# Shaping a nanobody against a DUF2262 domain-containing protein

The target, a DUF2262 domain-containing protein or one domain of it: MARFNFTQDPEEPDLWAAENVPAGDGRPPIHVMIQTDGEEPDSGASKVVKGIIDNLDDHILAAAEFLLDNYSYEHCKKLGIEDDQLLQEETAEAMAEKAVLRALWLFDEDGDGYELWFTLPWDPVHTYDVEFEDGAPVSCSVND

The starting nanobody (VHH): EVQLVESGGGLVQAGGSLRLSCVASGIGASLDLMAWYRQPPGNERDWVATIIPDETYYADSVKGRFTVSRDNAKNTLYLQMNSLEPEDTATYYCWDFILRIWGQGTLVTVSS

In silico complex, binder last:
Amino acid sequence: MARFNFTQDPEEPDLWAAENVPAGDGRPPIHVMIQTDGEEPDSGASKVVKGIIDNLDDHILAAAEFLLDNYSYEHCKKLGIEDDQLLQEETAEAMAEKAVLRALWLFDEDGDGYELWFTLPWDPVHTYDVEFEDGAPVSCSVND
Amino acid sequence: EVQLVESGGGLVQAGGSLRLSCVASGIGASLDLMAWYRQPPGNERDWVATIIPDETYYADSVKGRFTVSRDNAKNTLYLQMNSLEPEDTATYYCWDFILRIWGQGTLVTVSS
């Protein structure tokens, strides 16, 4: 089950990362980062990551509600973004279709808090970080 | 130490070309989500280009003249700059969206 190839950050010994983690059919692979106490993530941490990935459809749809708070059709039109890259309806389902998950950041090995990091096709300069607590989204921040 | 190191800057005449390199090192350093920025003398840092797994994006001011590419075997991101103009004079930085770090920059000077 838990079979991620984590590598320790040489400058941040509490941070471990895995790249090219499969995220399910039709999705690009993602980066997974885990904050530890300096020890390698154990099978429990890997099981937490696997559980999140196995439920990504639900996570992404829930995150999309928060991503919508950062969406302005009128602003995108002013930037010259073509209609086929924009939401035709401002719904969570439509946003979930356009948002692309890039990374999962686990704040601790127990999985009590984590972030899903997204990019949006109309914004090439930011990531949109949706924070989850106890499996539910609680906020979205824009990171540049 | 984890870092991004830019190189390839220098003095070039208008109409010339340069290729910048950004070598990434660190934890599972990946060139998946990277950007180039530039800071003209006395001005704010401006976005130049972004590369993601399936797409590249360019600021209007450089579109058609600049190309981003990567070589994963060398952990290197490239910025090919053609048809350079004096207004392209700037310190060029690469940025990694995942690591959230900047390089130290490489200076490009385009003379008339």

Residues are numbered sequentially along each chain, not by an antibody scheme. The target site combined strand residues, including H31, R102, W117, T127 and D129, with loops around E19 and the nonpolar pair P124 and V125. The binder met it with its three variable loops, CDR1 to CDR3, and parts of its framework. Every structure and outcome here was computed, not measured. Each variant was made from, and compared with, the best design so far, called the incumbent.

## Across the three loops

The first variant was S30R+T50S+F97W+R100S. Binder S30 had hydrogen-bonded to target H31, T50 had bonded to the backbone of target P124, and F97 had lain on target V125, H126 and T127. Binder R100 had rested against target W117 and N143, with a hydrogen bond to T127 and a salt bridge to D129. With these substitutions, the nanobody was predicted to bind far worse. It had no reliable pose; losing the arginine's interactions was one plausible cause.

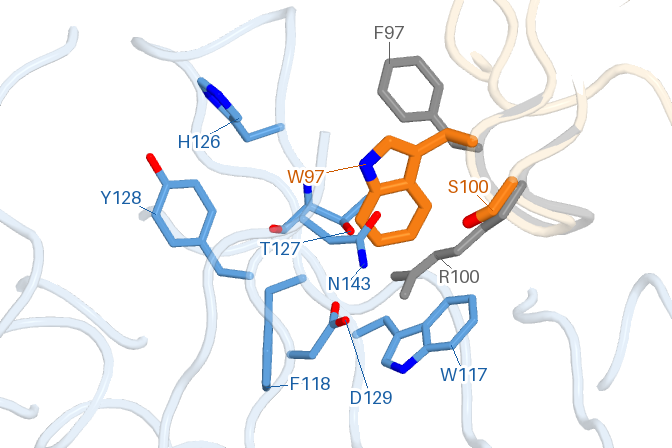
F97W and R100S, overlaid on the earlier pose, with old side chains gray, new ones orange and target residues, including W117, T127 and D129, blue. The close-ups each come from a single predicted structure, whose polar contacts are dashed; the description keeps to bonds found in a majority of the models.

I27V+G28D+L33V+Y57I changed I27, which had touched target Q8, D9 and A17, and G28, which had grazed target E19. Binder L33 and Y57 had met target R102 and P124, respectively. According to the model, the combination likely diminished binding greatly. No dependable placement emerged, although smaller side chains and an acid near target E19 could both have contributed.

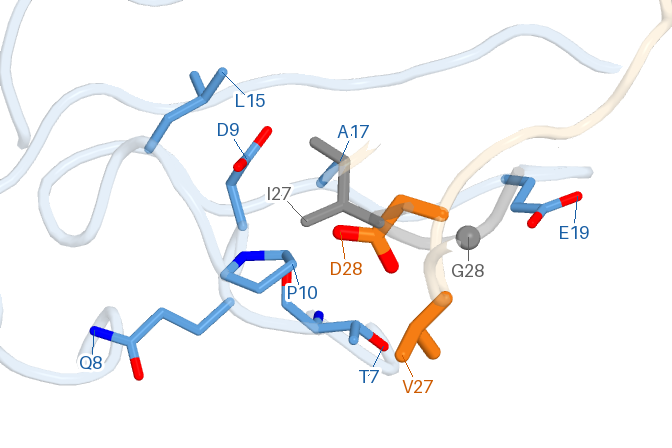
I27V and G28D, overlaid on the earlier pose, near target Q8, D9, A17 and E19.

G28K+A29S+Y57F+F97D altered two residues at the edge of target E19, the tyrosine on target P124 and the phenylalanine over target V125 to T127. On this prediction, binding would be far weaker. The pose was uncertain, but placing a charge where an aromatic ring had packed was probably costly.

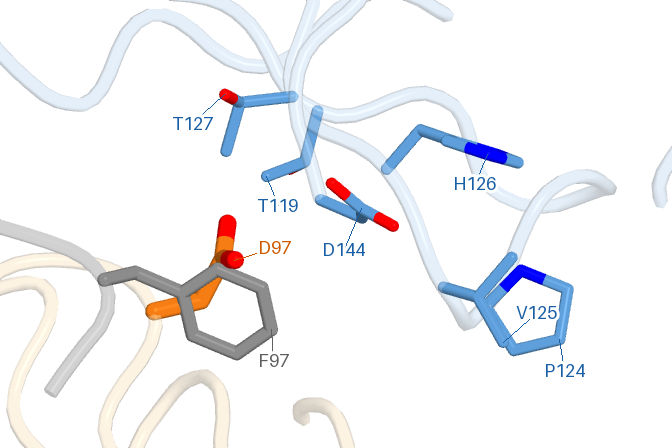
F97D beside target V125, H126 and T127.

## Around target H31 and R102

D32A replaced a CDR1 aspartate that had hydrogen-bonded to target H31. After the substitution, predicted affinity was lower. Alanine, whose side chain cannot form that bond, kept no steady contact, suggesting that the polar link had been useful.

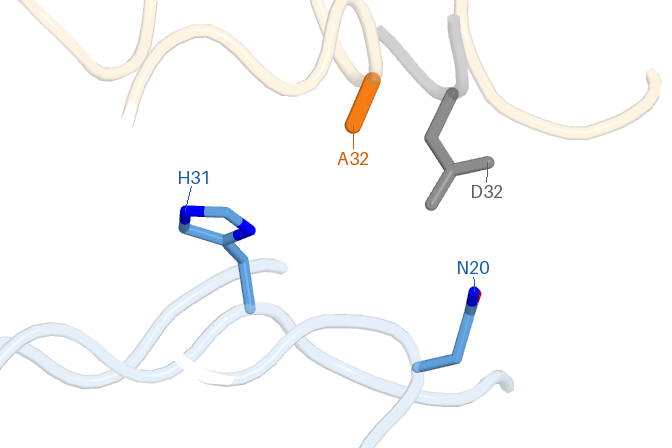
D32A with target N20 and H31.

L33I exchanged the leucine against target R102 for its isomer. The computed effect on binding was detrimental. Isoleucine still touched the same arginine, so the contacts did not explain the loss.

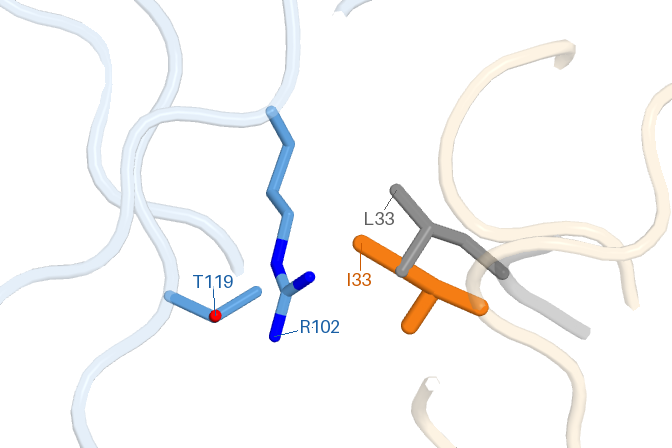
L33I with target R102 and T119.

In S30K+I52F+F97L+I98P, the old serine had bonded to target H31, and I52 had brushed target R102. Binder F97 had covered target V125 to T127, and I98 had met target H31 and M33. With these changes in place, modelled binding was far worse. No trustworthy pose was found. Proline restricts the backbone and may have distorted CDR3, but its effect was not isolated.

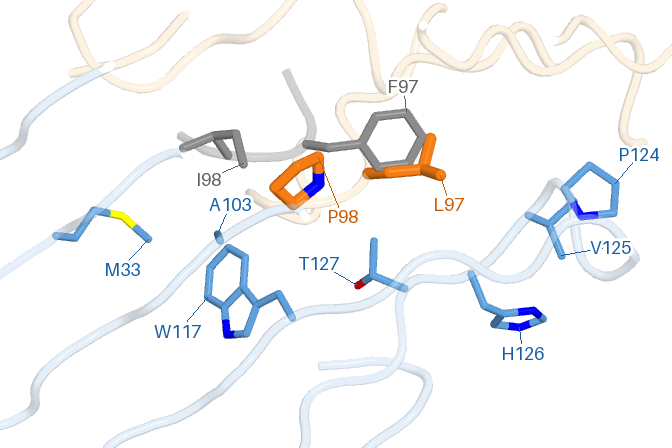
F97L and I98P near target M33, V125, H126 and T127.

P53D, again made from the starting design, replaced a CDR2 proline that had only just reached target R102. The model indicated that it likely enhanced binding. The aspartate formed a salt bridge with that arginine, and converting a marginal contact into a charge pair probably explained the gain. This variant became the incumbent.

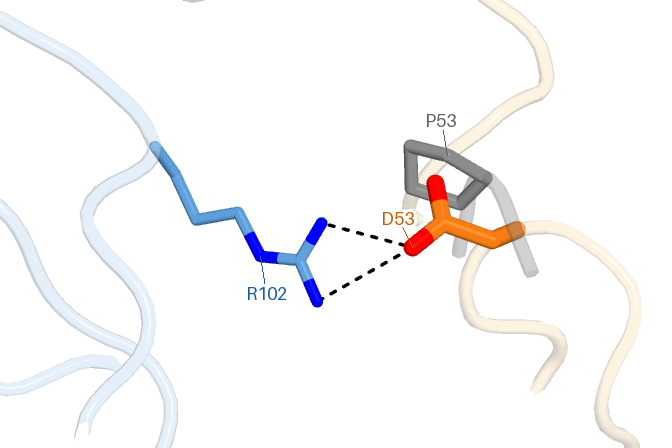
P53D beside target R102.

Next came S30H+L33I+E55T+F97L. In the new incumbent, neither S30 nor E55 had a steady partner, while L33 touched target R102 and T119, and F97 covered target V125 to T127. By this prediction, the combination would make binding stronger.

Binder H30 packed against target N20 and hydrogen-bonded to it, as suits a ring with polar nitrogens. I33 kept contact with target R102, T55 remained unengaged, and L97 only skimmed the surface. Elsewhere, binder Y57 gained a hydrogen bond to the backbone of target P121 and L99 reached target H31, while E1 and I27 lost contact with target E11 and T7. No single substitution could take the credit, and L33I alone had been unfavorable earlier. All four were carried forward with P53D.

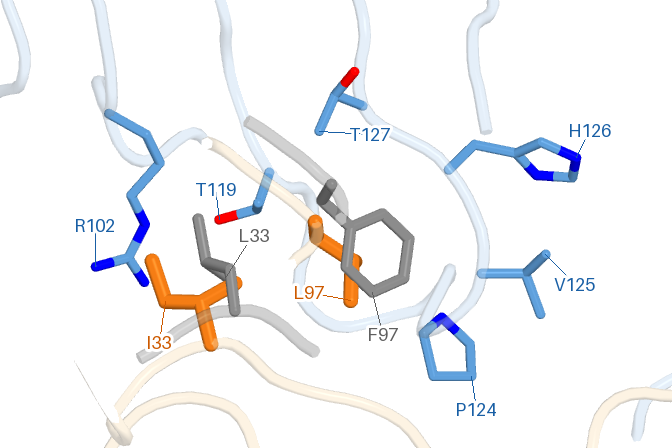
F97L and L33I with target R102, T119 and P124 to T127.

G28F+H30N+I33L+D53V changed the glycine near target E19, the histidine bonded to target N20, and the isoleucine and aspartate engaging target R102. Afterward, the expected affinity was lower. Binder F28 gained packing against target T7 and A17, and L33 still met target R102, but N30 and V53 made only glancing contacts and Y57 lost its backbone bond. The added packing apparently did not repay the lost polar interactions.

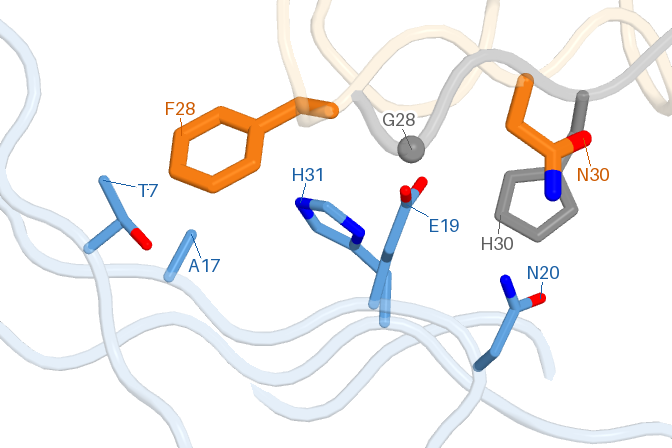
G28F and H30N near target T7, A17, E19 and N20.

## CDR3 and the margins of the interface

I33Q+W95Y+L99Y+R100G replaced, in order, residues that had touched target R102, grazed target D144, rested on target H31 and formed the salt bridge to target D129. The predicted effect was severely detrimental. The complex could not be placed reliably; a likely factor was that glycine could supply none of the arginine's side-chain contacts.

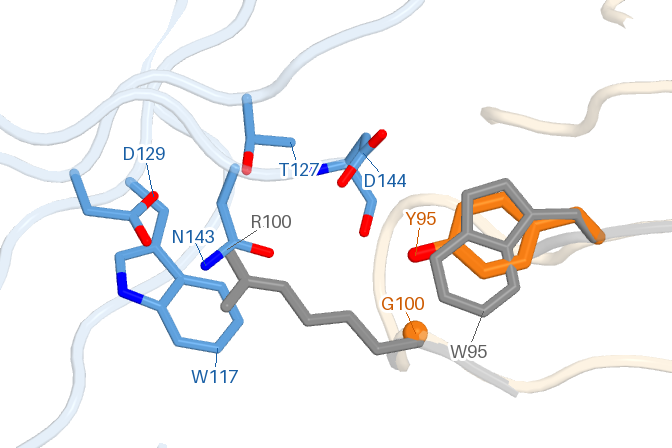
R100G and W95Y, overlaid on the earlier pose, near target W117, D129 and D144.

I27V+D53E+L97H+R100W changed both salt-bridging residues, the partners of target R102 and D129. Binder I27 by then had no steady contact, and L97 lightly touched target P124, V125 and T127. So modified, the nanobody was expected to bind far worse. Its pose was unresolved. Tryptophan offers packing surface but no positive charge, so bulk may have been a poor replacement for arginine.

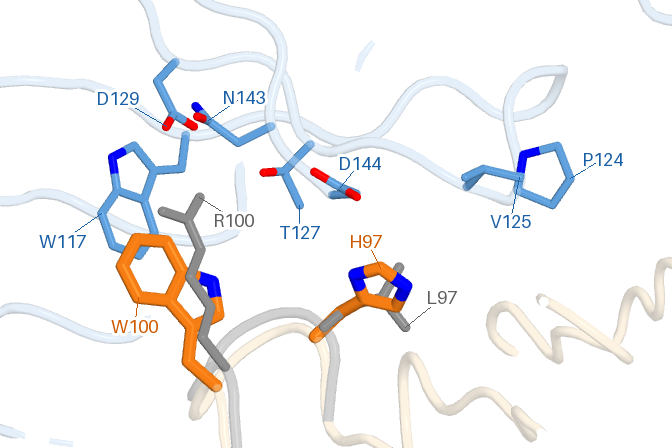
R100W and L97H near target W117, V125, T127 and D129.

T56L altered a CDR2 residue with no lasting target contact. From what the model showed, it likely had little effect on binding. Leucine found no partner either, which probably explained the tolerance, and the incumbent was kept.

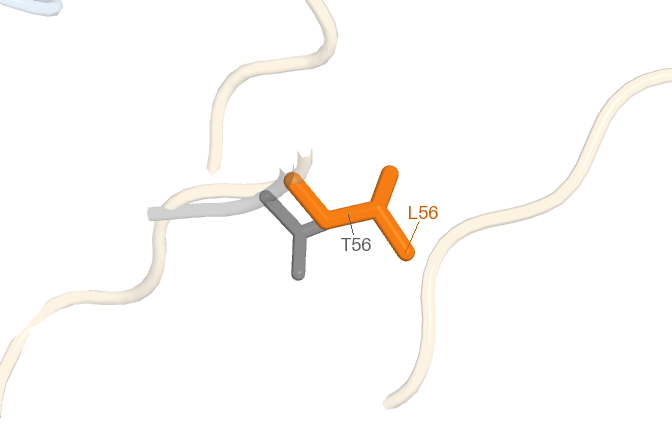
T56L, with no target residue close enough to draw.

H30T+D53E+Y57K+R100I changed the residues hydrogen-bonded to target N20 and P121, along with those paired with target R102 and D129. On this prediction, binding would be much weaker. There was no convincing pose, perhaps because so many polar anchors were disturbed together. The charge-preserving D53E could not be judged separately.

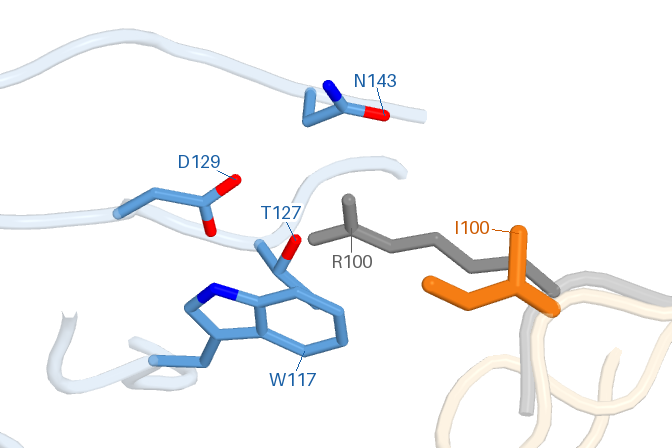
R100I, overlaid on the earlier pose, with target W117, T127, D129 and N143.

L31I changed a CDR1 leucine that had no regular partner on the target. After this substitution, computed affinity was about the same. Isoleucine was equally unengaged, so the altered branching presumably mattered little. It was not carried forward.

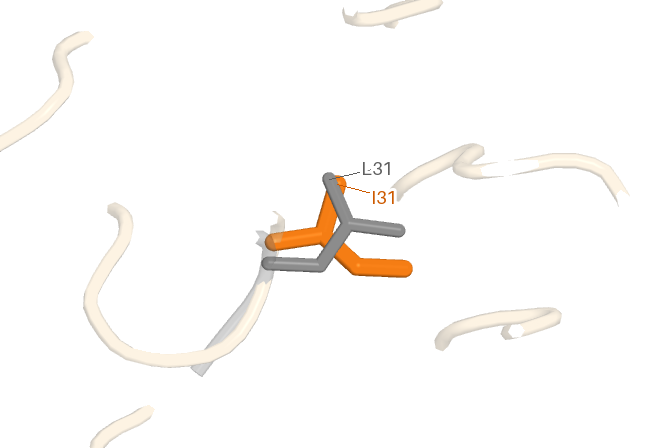
L31I, with no target residue within drawing range.

## Around the target's P124 loop

In I27L+G28D+L97R+L99S, the old I27 had lacked a steady contact and G28 had grazed target E19. Binder L97 had skimmed target P124, V125 and T127, and L99 had leaned on target H31. The modelled effect was strongly detrimental.

Binder R97 hydrogen-bonded to the target backbone at P124 and V125 and packed broadly nearby, while L27 reached target T7. D28 bonded to target H31 but sat near the like charge of target E19, and S99 lost the leucine's contact. Repulsion, lost packing and the cost of stripping water from new charges may have outweighed the added contacts.

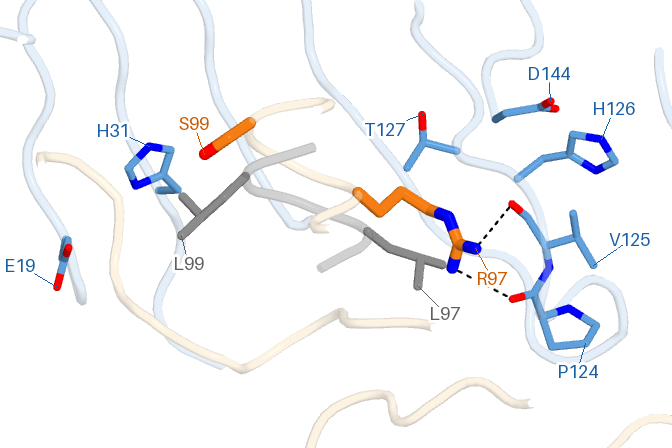
L97R and L99S near target H31, P124, V125 and T127.

G28F+T50N+L97I+R100G replaced two lightly engaged residues, G28 and L97, together with the threonine bonded to the backbone of target P124 and the arginine paired with target D129. With these substitutions, predicted binding was far worse. No firm pose emerged, and the change at either polar anchor could have been responsible.

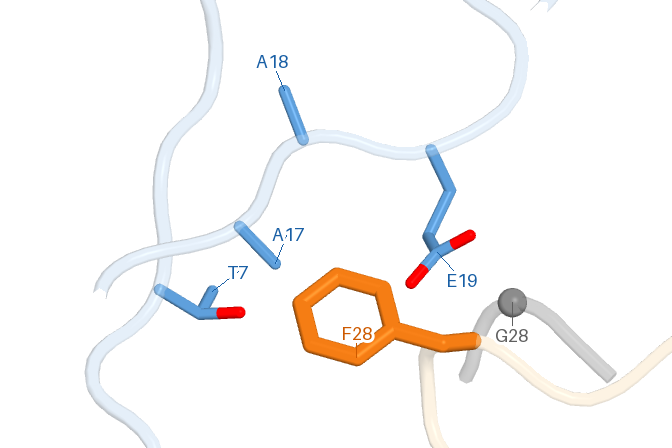
G28F, overlaid on the earlier pose, near target T7, A17, A18 and E19.

Y57I replaced the tyrosine that had lain against target P124 and bonded to the backbone of target P121. According to the model, it likely diminished binding greatly. Isoleucine still touched target P124 but lacked the hydrogen bond. This suggested that the hydroxyl, the flat ring against proline, or both provided something that nonpolar bulk could not.

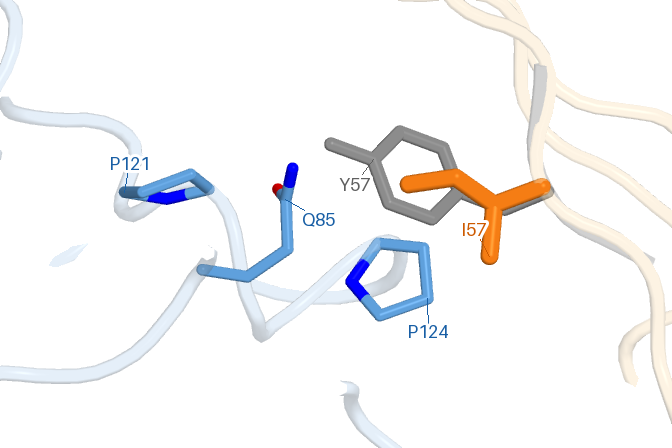
Y57I with target Q85, P121 and P124.

## The whole interface

The best design was S30H+L33I+P53D+E55T+F97L. It had a confidently modelled interface and was predicted to bind far better than the starting nanobody.

Its sequence: EVQLVESGGGLVQAGGSLRLSCVASGIGAHLDIMAWYRQPPGNERDWVATIIDDTTYYADSVKGRFTVSRDNAKNTLYLQMNSLEPEDTATYYCWDLILRIWGQGTLVTVSS

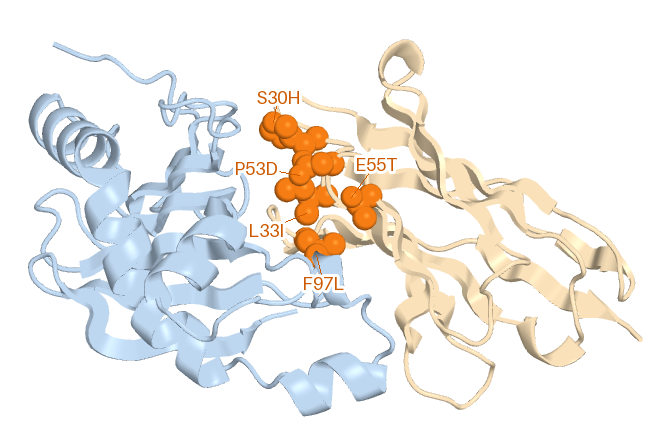
The final complex, with the target pale blue, the binder pale orange and side chains that differ from the start as orange spheres.

The predictions favored polar anchors supported by packing. Single substitutions gave the clearest evidence, favoring aspartate at binder position 53 opposite target R102 and tyrosine at 57 against target P121 and P124. In the starting design, aspartate also outperformed alanine at 32. Arginine at 100 suited the target patch of W117, T127, D129 and N143: every variant lacking it fared far worse, although each carried other changes.

The favored interface also placed binder W47 and T50 against target P124, histidine at 30 against target N20, and aliphatic residues at 33, 98 and 99 around target R102 and H31. Binder positions 31 and 56 tolerated the substitutions tried. The predictions argued against trading salt bridges or hydrogen bonds for nonpolar bulk and, less certainly, against an acid at 28 near target E19 or a charged side chain at 97.